The chemical problem at this site on the molybdopterin synthase catalytic subunit was its mixed surface. Nonpolar and aromatic side chains lay among lysines, glutamates and histidines, beside an accessible stretch of backbone, and a nanobody had to accommodate them all.

Target: MIELTEKPIEVEKVLQSVFTKKAGGVVHFVGTVREEDGIEGLDYECHTPMAEKVIRNIIQLASKKWPLQKVSVAHRYGWIPLGEAAVIVAVSSAHRKEAFEACSYLIDRIKEEVPIWKSNRERVSAKSDLFRLAGRSER

Starting nanobody: EVKLVESGGGLVQPGGSLRLSCAASGSISSLNFLGWYRQTPGKQRDLVADITKGGISGYGDSVKGRFTISRDNTKNTVYLQMNSLKPEDTAVYYCYGGRYMEVPYWGQGTQVTVSS

Folding the sequences together gives this model.
């Protein structure tokens, strides 16, 4: 199951989504927005159709490498307050070793490929500065 | 770190083709995704195409089937092949690239004008 959302991630729901009677190992990873430079949160943009496509491919690859029961990924974008979850990866398998290995693989691959990025306080300006510097009413 | 410079824009007649290039000052293999946006003055930016480090590509609906994105790590360059161009493709095209949940890099933009 894949969820891309601007709302707070329902962490309990994601975790419950991977429980099965045949799975004795459940592993999850929660990535949070951490405090830097006294900010209250960070704003993220997402190419949602592409991010979903990429995450689906990563899950498919993991399922070929390990005998997994269920996999769920939820990723938040938009405004994310400090300390709130940005991503959760949940994996179940018959035994814990496969769940640990697959969960680690999934988050590593998400960090390598998923097109979610920080709304740039500085780099938004490449587009905004062009409009401002050109003297257009954008400002 | 990474600086992106677009080239290949210009004036072309409807039905024509152009190839945009985006040259990077650092290795593009260090970026998780690269792509192209376009913007017409007074409008919000429009996603044209992007491609992941693993080679998965995506396209905006208005360009699907006409545009192709590719990357060449040996030349440190991303390309946008634009075929069957229409007047509504007229815009400034921006290259962008980034790493997961970091501020992306943006190019300066290159003008594409499709006009009789």
């Amino acid at each position: 199951m894949i969820e891309l959302t601007e709302k707070p991630i329902e962490v309990e729901k994601v975790l419950q989504s991977v429980f099965t009677k045949k799975a004795g190992g459940v592993v999850h990873f929660v990535g949070t927005v951490r405090e830097e430079d006294g900010i209250e949160g960070l704003d993220y943009e997402c190419h949602t159709p592409m991010a979903e496509k990429v995450i689906r491919n990563i899950i498919q690859l993991a399922s070929k490498k390990w005998p997994l029961q269920k996999v769920s990924v939820a990723h938040r974008y938009g405004w994310i307050p400090l300390g709130e979850a940005a991503v959760i990866v949940a994996v179940s398998s018959a035994h814990r070793k496969e769940a640990f290995e697959a969960c680690s693989y999934l988050i590593d691959r998400i960090k390598e490929e998923v097109p979610i990025w920080k709304s740039n306080r500085e780099r938004v300006s490449a587009k905004s500065d062009l409009f401002r510097l050109a003297g257009r009413s954008e400002r | 770190e990474v600086k992106l410079v677009e080239s290949g824009g210009g004036l072309v007649q409807p039905g024509g083709s152009l190839r945009l290039s985006c040259a990077a000052s650092g290795s593009i293999s260090s970026l998780n995704f690269l792509g192209w946006y376009r913007q017409t003055p007074g409008k919000q930016r429009d996603l044209v195409a992007d491609i992941t480090k693993g080679g998965i590509s995506g396209y905006g609906d208005s360009v699907k089937g006409r545009f192709t994105i590719s990357r060449d790590n040996t030349k440190n360059t991303v390309y946008l092949q634009m075929n069957s161009l229409k007047p509504e493709d007229t815009a400034v095209y921006y290259c962008y690239g980034g790493r997961y949940m970091e501020v992306p890099y943006w190019g300066q933009g290159t003008q594409v004008t499709v006009s009789s």

The structures were models, and every effect on binding came from calculation rather than experiment. Numbering is sequential along each chain, not by an antibody scheme. Each round mutated the best design so far, the incumbent.

## Round 1: Y100H

Y100H in CDR3 was predicted to weaken binding. Tyr100 had hydrogen-bonded to target His75 and lain against Ile110, Lys111 and Val114. Histidine kept that bond and gained contact with target Ile116 and the Val114 backbone, but lost Ile110. The smaller, more polar ring probably filled this largely nonpolar space less well.

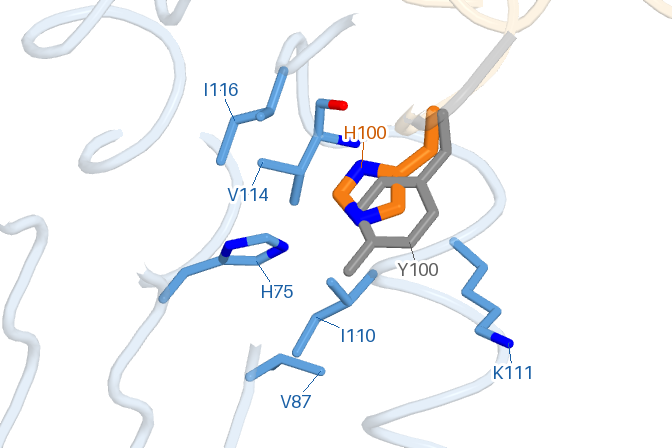
Y100H near target His75, Ile110 and Val114, with the old side chain gray, the new one orange and target residues blue. Throughout, dashed lines are the polar contacts of just the one model drawn; a bond that most other predictions lack is treated as absent in the text.

## Round 2: T52V

With T52V in CDR2, the modelled interface improved, giving a new incumbent. Threonine had only grazed the target, whereas valine settled against its Met50, Val54 and Pro115. Exchanging a hydroxyl for a methyl keeps the shape, so the gain probably came from matching these nonpolar neighbours.

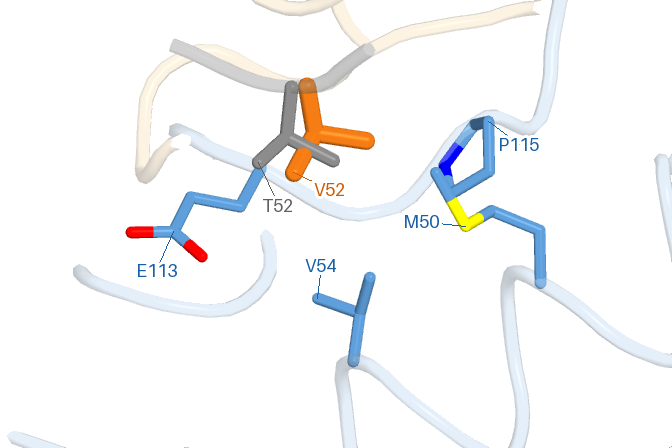
T52V beside target Met50, Val54 and Pro115.

## Round 3: M101L and V103I

The CDR3 pair M101L and V103I left predicted binding about the same and was not kept. Leucine retained target Tyr44 and the backbone hydrogen bonding to Ile116, trading His75 and Ala86 for packing against Ile116. Ile103 met target Lys118 as valine had, while binder Val52 lost Pro115.

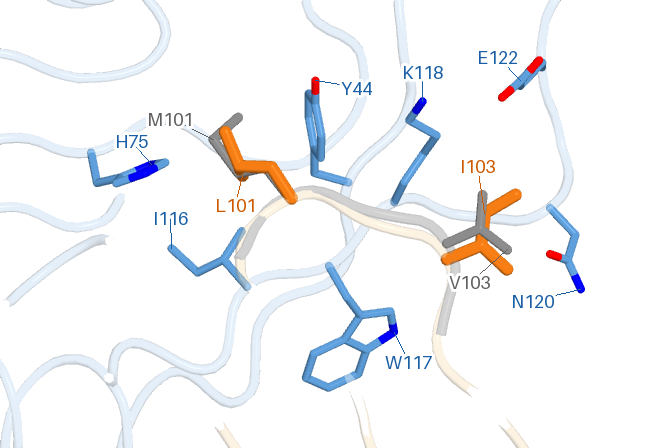
M101L and V103I with target Tyr44, His75, Ile116 and Lys118.

## Round 4: M101I

M101I underperformed in silico. Isoleucine held target Tyr44 and the Ile116 backbone but lost His75 and Ala86, and binder Tyr100 switched from Val114 to Ile116. Since leucine had lost the same partners without an evident net cost, branching next to the backbone may have been the trouble.

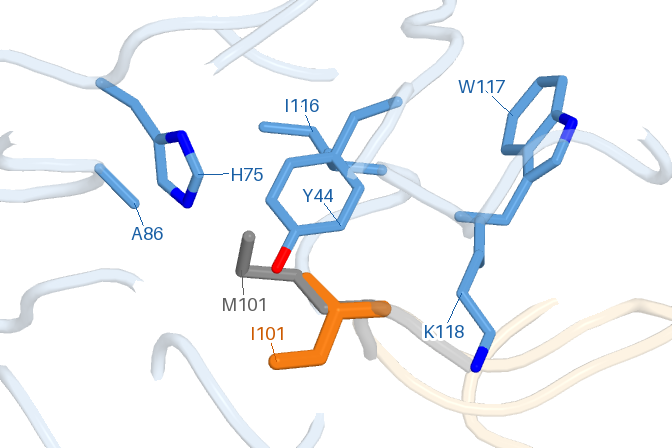
M101I near target Tyr44, His75, Ala86 and Ile116.

## Round 5: G54Q

G54Q in CDR2 was predicted to destabilize the complex. Glycine had hardly reached target Glu113, while glutamine hydrogen-bonded to it, Asn57 and Arg109. Binder Asp50 lost its packing against target His47. The new bonds may not have repaid the cost of desolvating and immobilizing a long polar side chain.

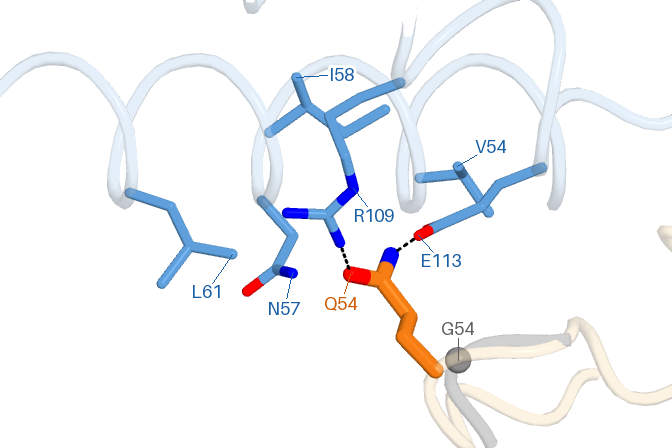
G54Q among target Asn57, Arg109 and Glu113.

## Round 6: I51Q and I56W

Combining I51Q and I56W in CDR2 made the design far less likely to bind, by the model. Ile51 had brushed target Met50, and glutamine found no lasting partner. Trp56 kept target Met50, Lys53 and Asn57 but lost Val54, and the backbone bond from binder Ser57 to target Lys53 disappeared. Tryptophan may have been too bulky against this helix, though either mutation could have been responsible.

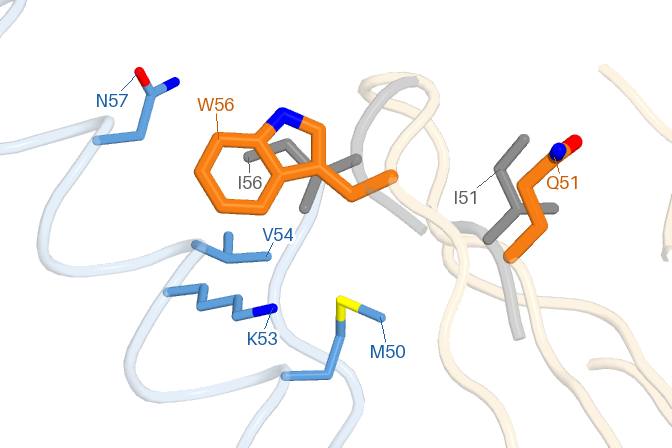
I56W and I51Q with target Met50, Lys53, Val54 and Asn57.

## Round 7: V52K

V52K was predicted to weaken binding severely. The model could not place the nanobody reliably, so there were no new contacts to read. A long, charged side chain presumably did not suit valine's nonpolar niche among target Met50, Val54 and Pro115, even with Glu113 nearby.

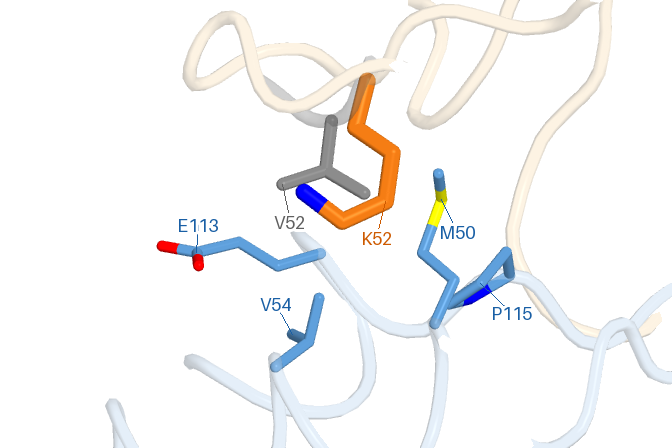
V52K with target Met50, Val54, Glu113 and Pro115.

## Round 8: I56Q and Y100M

I56Q with Y100M underperformed badly in silico, leaving the binding geometry uncertain. Glutamine put a polar amide where Ile56 had covered target Met50 and Val54, and methionine removed the ring and hydroxyl that had served target His75 and its neighbours. Both were plausible losses, but their effects could not be separated.

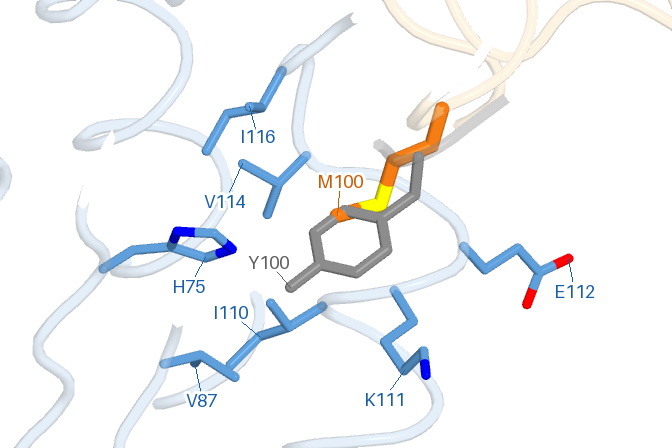
Y100M near target His75, Ile110, Lys111 and Val114.

## Round 9: M101F

The modelled interface deteriorated with M101F. Phenylalanine preserved methionine's contacts with target Tyr44, His75 and Ala86, kept the backbone pairing, and added packing against Ile116. The contacts did not explain the result, though a rigid ring may have fitted less comfortably than a flexible chain.

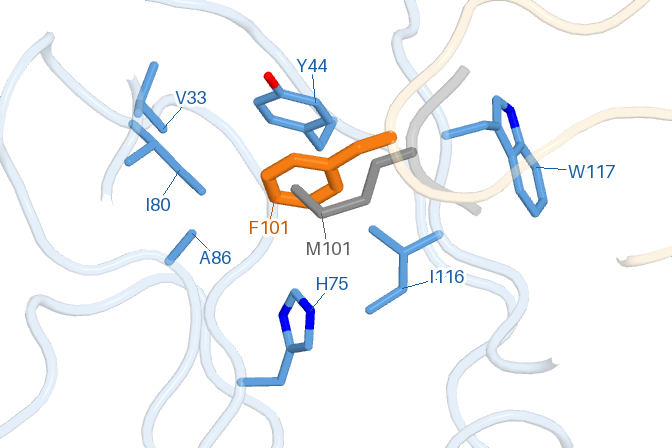
M101F among target Tyr44, His75, Ala86 and Ile116.

## Round 10: F33T

F33T in CDR1 was predicted to destabilize the complex. Phe33 had rested against target Pro115 and Trp117, whereas threonine only skimmed Glu113 and Pro115. Binder Asn32 changed partners and Glu102 gained a salt bridge to target Lys118, but binder Asp50 and Ser57 lost contacts. The aromatic packing apparently mattered more than the polar gains.

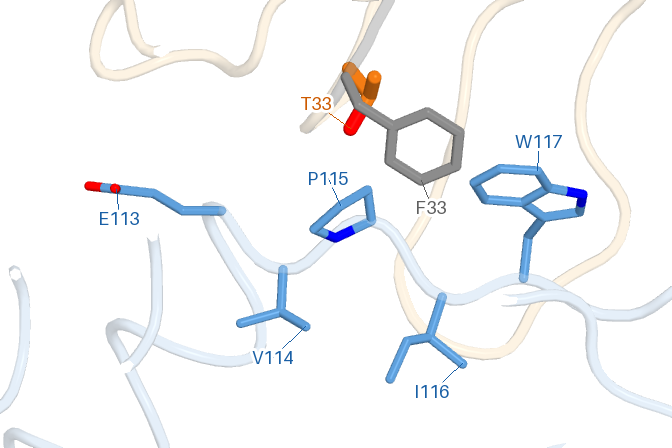
F33T beside target Pro115 and Trp117.

## Round 11: M101Q

By the model, M101Q was less likely to bind. Glutamine retained target Tyr44 and the Ile116 backbone pairing but gave up His75 and Ala86, while binder Tyr100 picked up Ile116. Although similar to methionine in length, it was probably too polar for this spot.

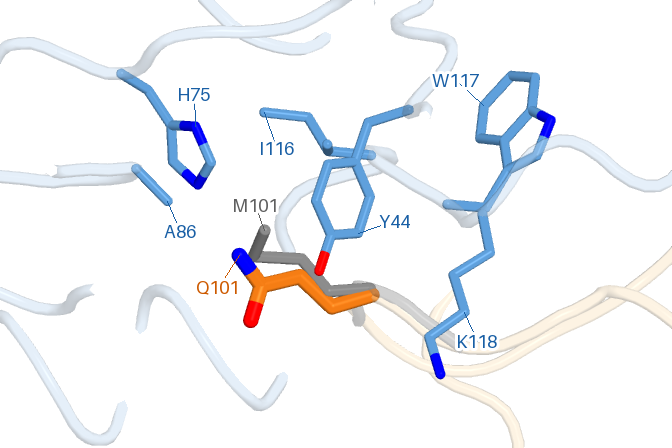
M101Q near target Tyr44, His75, Ala86 and Ile116.

## Round 12: G54S and G58Y

Together, G54S and G58Y in CDR2 outperformed the incumbent in silico and replaced it. Both glycines had made only glancing contact. Ser54 hydrogen-bonded to target Glu113 through side chain and backbone, and Tyr58 lay against target His47 and Pro49. These additions seemingly outweighed packing lost by binder Asp50, Val52 and Met101, but neither mutation could be credited alone.

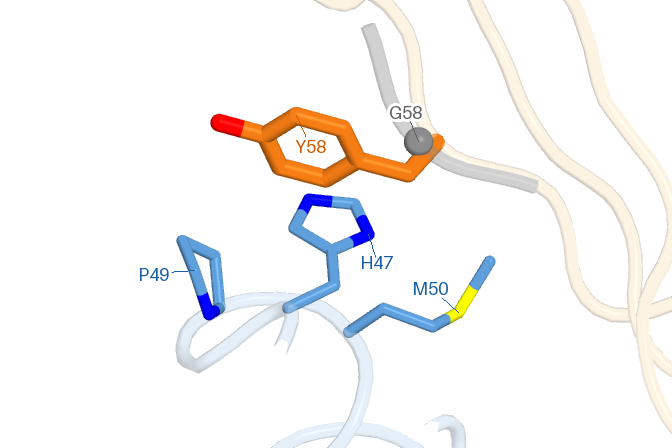
G58Y beside target His47, Pro49 and Met50.

## Round 13: D50Y and R99D

D50Y in CDR2 with R99D in CDR3 made no appreciable difference to predicted binding, so the incumbent stayed. The nanobody shifted, and Tyr50 exchanged aspartate's hydrogen bond to target His47 for contacts with Met50, Glu113 and Pro115. Binder Phe33 slid from Pro115 toward Glu112, Glu113 and Val114, and Val52 left target Met50 and Val54. Position 99 remained peripheral. Gains and losses appeared to cancel.

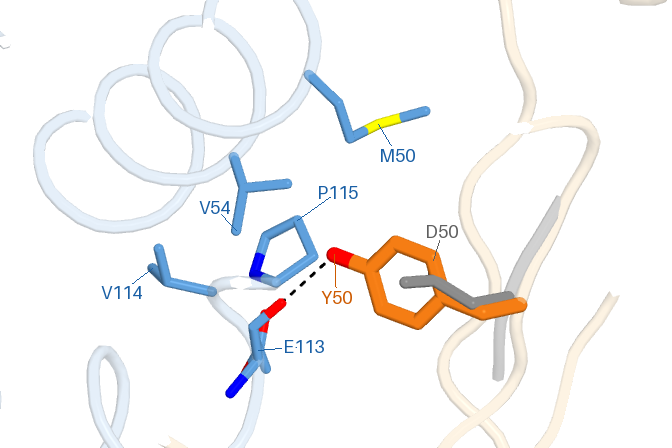
D50Y near target Met50, Glu113 and Pro115, with the old binder laid onto the new pose.

## Round 14: Y100D

Y100D was predicted to destabilize the complex greatly, and no trustworthy arrangement emerged. Aspartate removed the ring that had met target Ile110, Lys111 and Val114 and introduced a charge in its place. As with histidine, the likely lesson was that this position needed a large, mostly nonpolar surface.

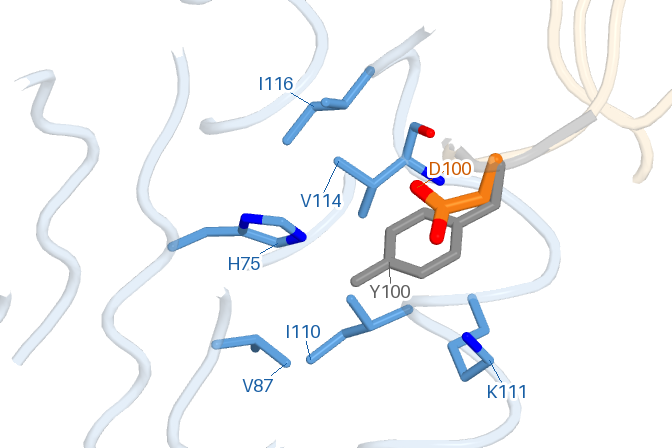
Y100D with target His75, Ile110, Lys111 and Val114.

## Round 15: S57T and V103I

With S57T in CDR2 and V103I in CDR3, the modelled interface held level, and neither was adopted. Thr57 kept the hydrogen bond to target Lys53, unsurprisingly for a bond made by the binder's backbone. Ile103 again met target Lys118, while binder Val52 lost a contact with Glu113.

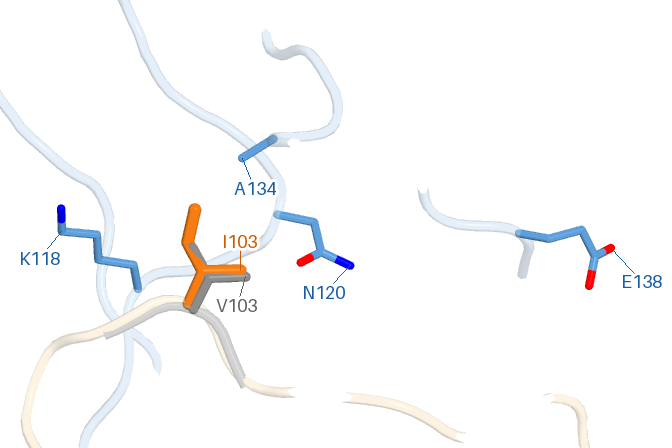
V103I near target Lys118 and Asn120.

## Round 16: N32A

N32A in CDR1 was predicted to strengthen binding and was carried forward. Asparagine had touched target Glu112 and hydrogen-bonded to its backbone, while alanine sat against Glu113 instead. The contacts alone did not account for the gain, but the amide may have cost more to desolvate than its bond returned.

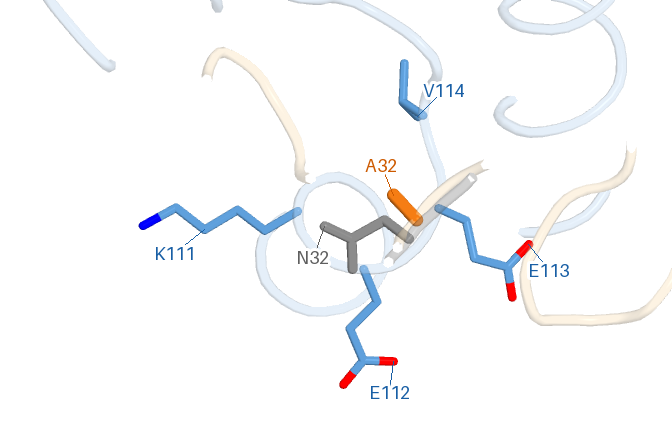
N32A beside target Glu112 and Glu113.

## Round 17: Y58N

Y58N underperformed in silico. Tyr58 had spanned target His47, Pro49 and Met50, whereas asparagine reached only His47, albeit with a hydrogen bond. Binder Val52 also lost Glu113. This suggested that the ring's broad coverage was worth more than a polar link.

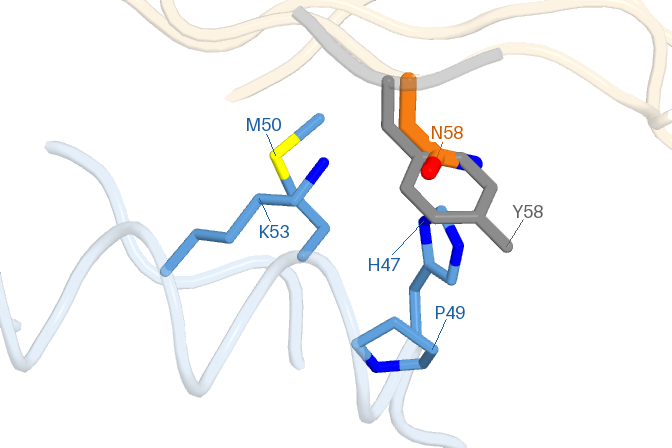
Y58N beside target His47, Pro49 and Met50.

## Round 18: D50Y

On its own, D50Y was predicted to weaken binding. Tyrosine kept a hydrogen bond to target His47 and added packing there and against Met50 and Pro115. However, binder Tyr58 lost Pro49 and Met101 lost its packing against Ile116, hinting that the extra bulk disturbed the fit elsewhere. The earlier neutral result had included R99D and lacked N32A, so it was not directly comparable.

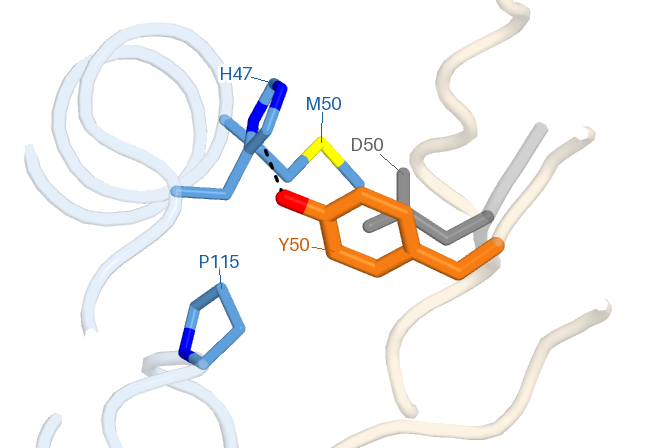
D50Y among target His47, Met50 and Pro115.

## What the predictions favored

The best design overall carried N32A, T52V, G54S and G58Y. It far outperformed the start in silico, with a confidently modelled interface.

Final nanobody: EVKLVESGGGLVQPGGSLRLSCAASGSISSLAFLGWYRQTPGKQRDLVADIVKSGISYYGDSVKGRFTISRDNTKNTVYLQMNSLKPEDTAVYYCYGGRYMEVPYWGQGTQVTVSS

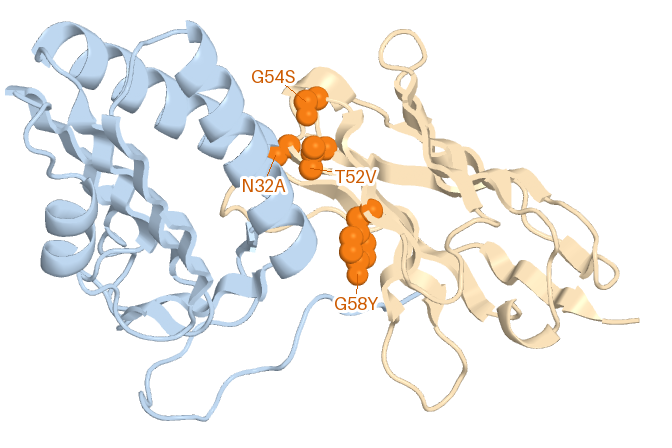
The final complex, with the target pale blue, the binder pale orange and side chains differing from the start as orange spheres.

In CDR3, the predictions favored tyrosine at 100, against target His75, Ile110, Lys111 and Val114, and a flexible nonpolar chain at 101, preferably methionine, beside target Tyr44. The backbones of binder residues 101 and 102 paired with target Ile116 and Lys118.

In CDR2, they favored compact hydrophobic residues, Val52 and Ile56, over target Met50 and Val54, and Tyr58 across target His47 and Pro49. Binder Asp50 bonded to His47, and Ser54, tested only alongside Tyr58, bonded to Glu113. In CDR1, they favored a small residue at 32 and aromatic Phe33 against target Pro115 and Trp117.

They disfavored charge at binder positions 52 and 100, small polar replacements for the rings at 33, 58 and 100, glutamine at 54, and isoleucine, phenylalanine or glutamine at 101. Extra hydrogen bonds or bulk did not reliably help, especially when existing nonpolar packing was lost.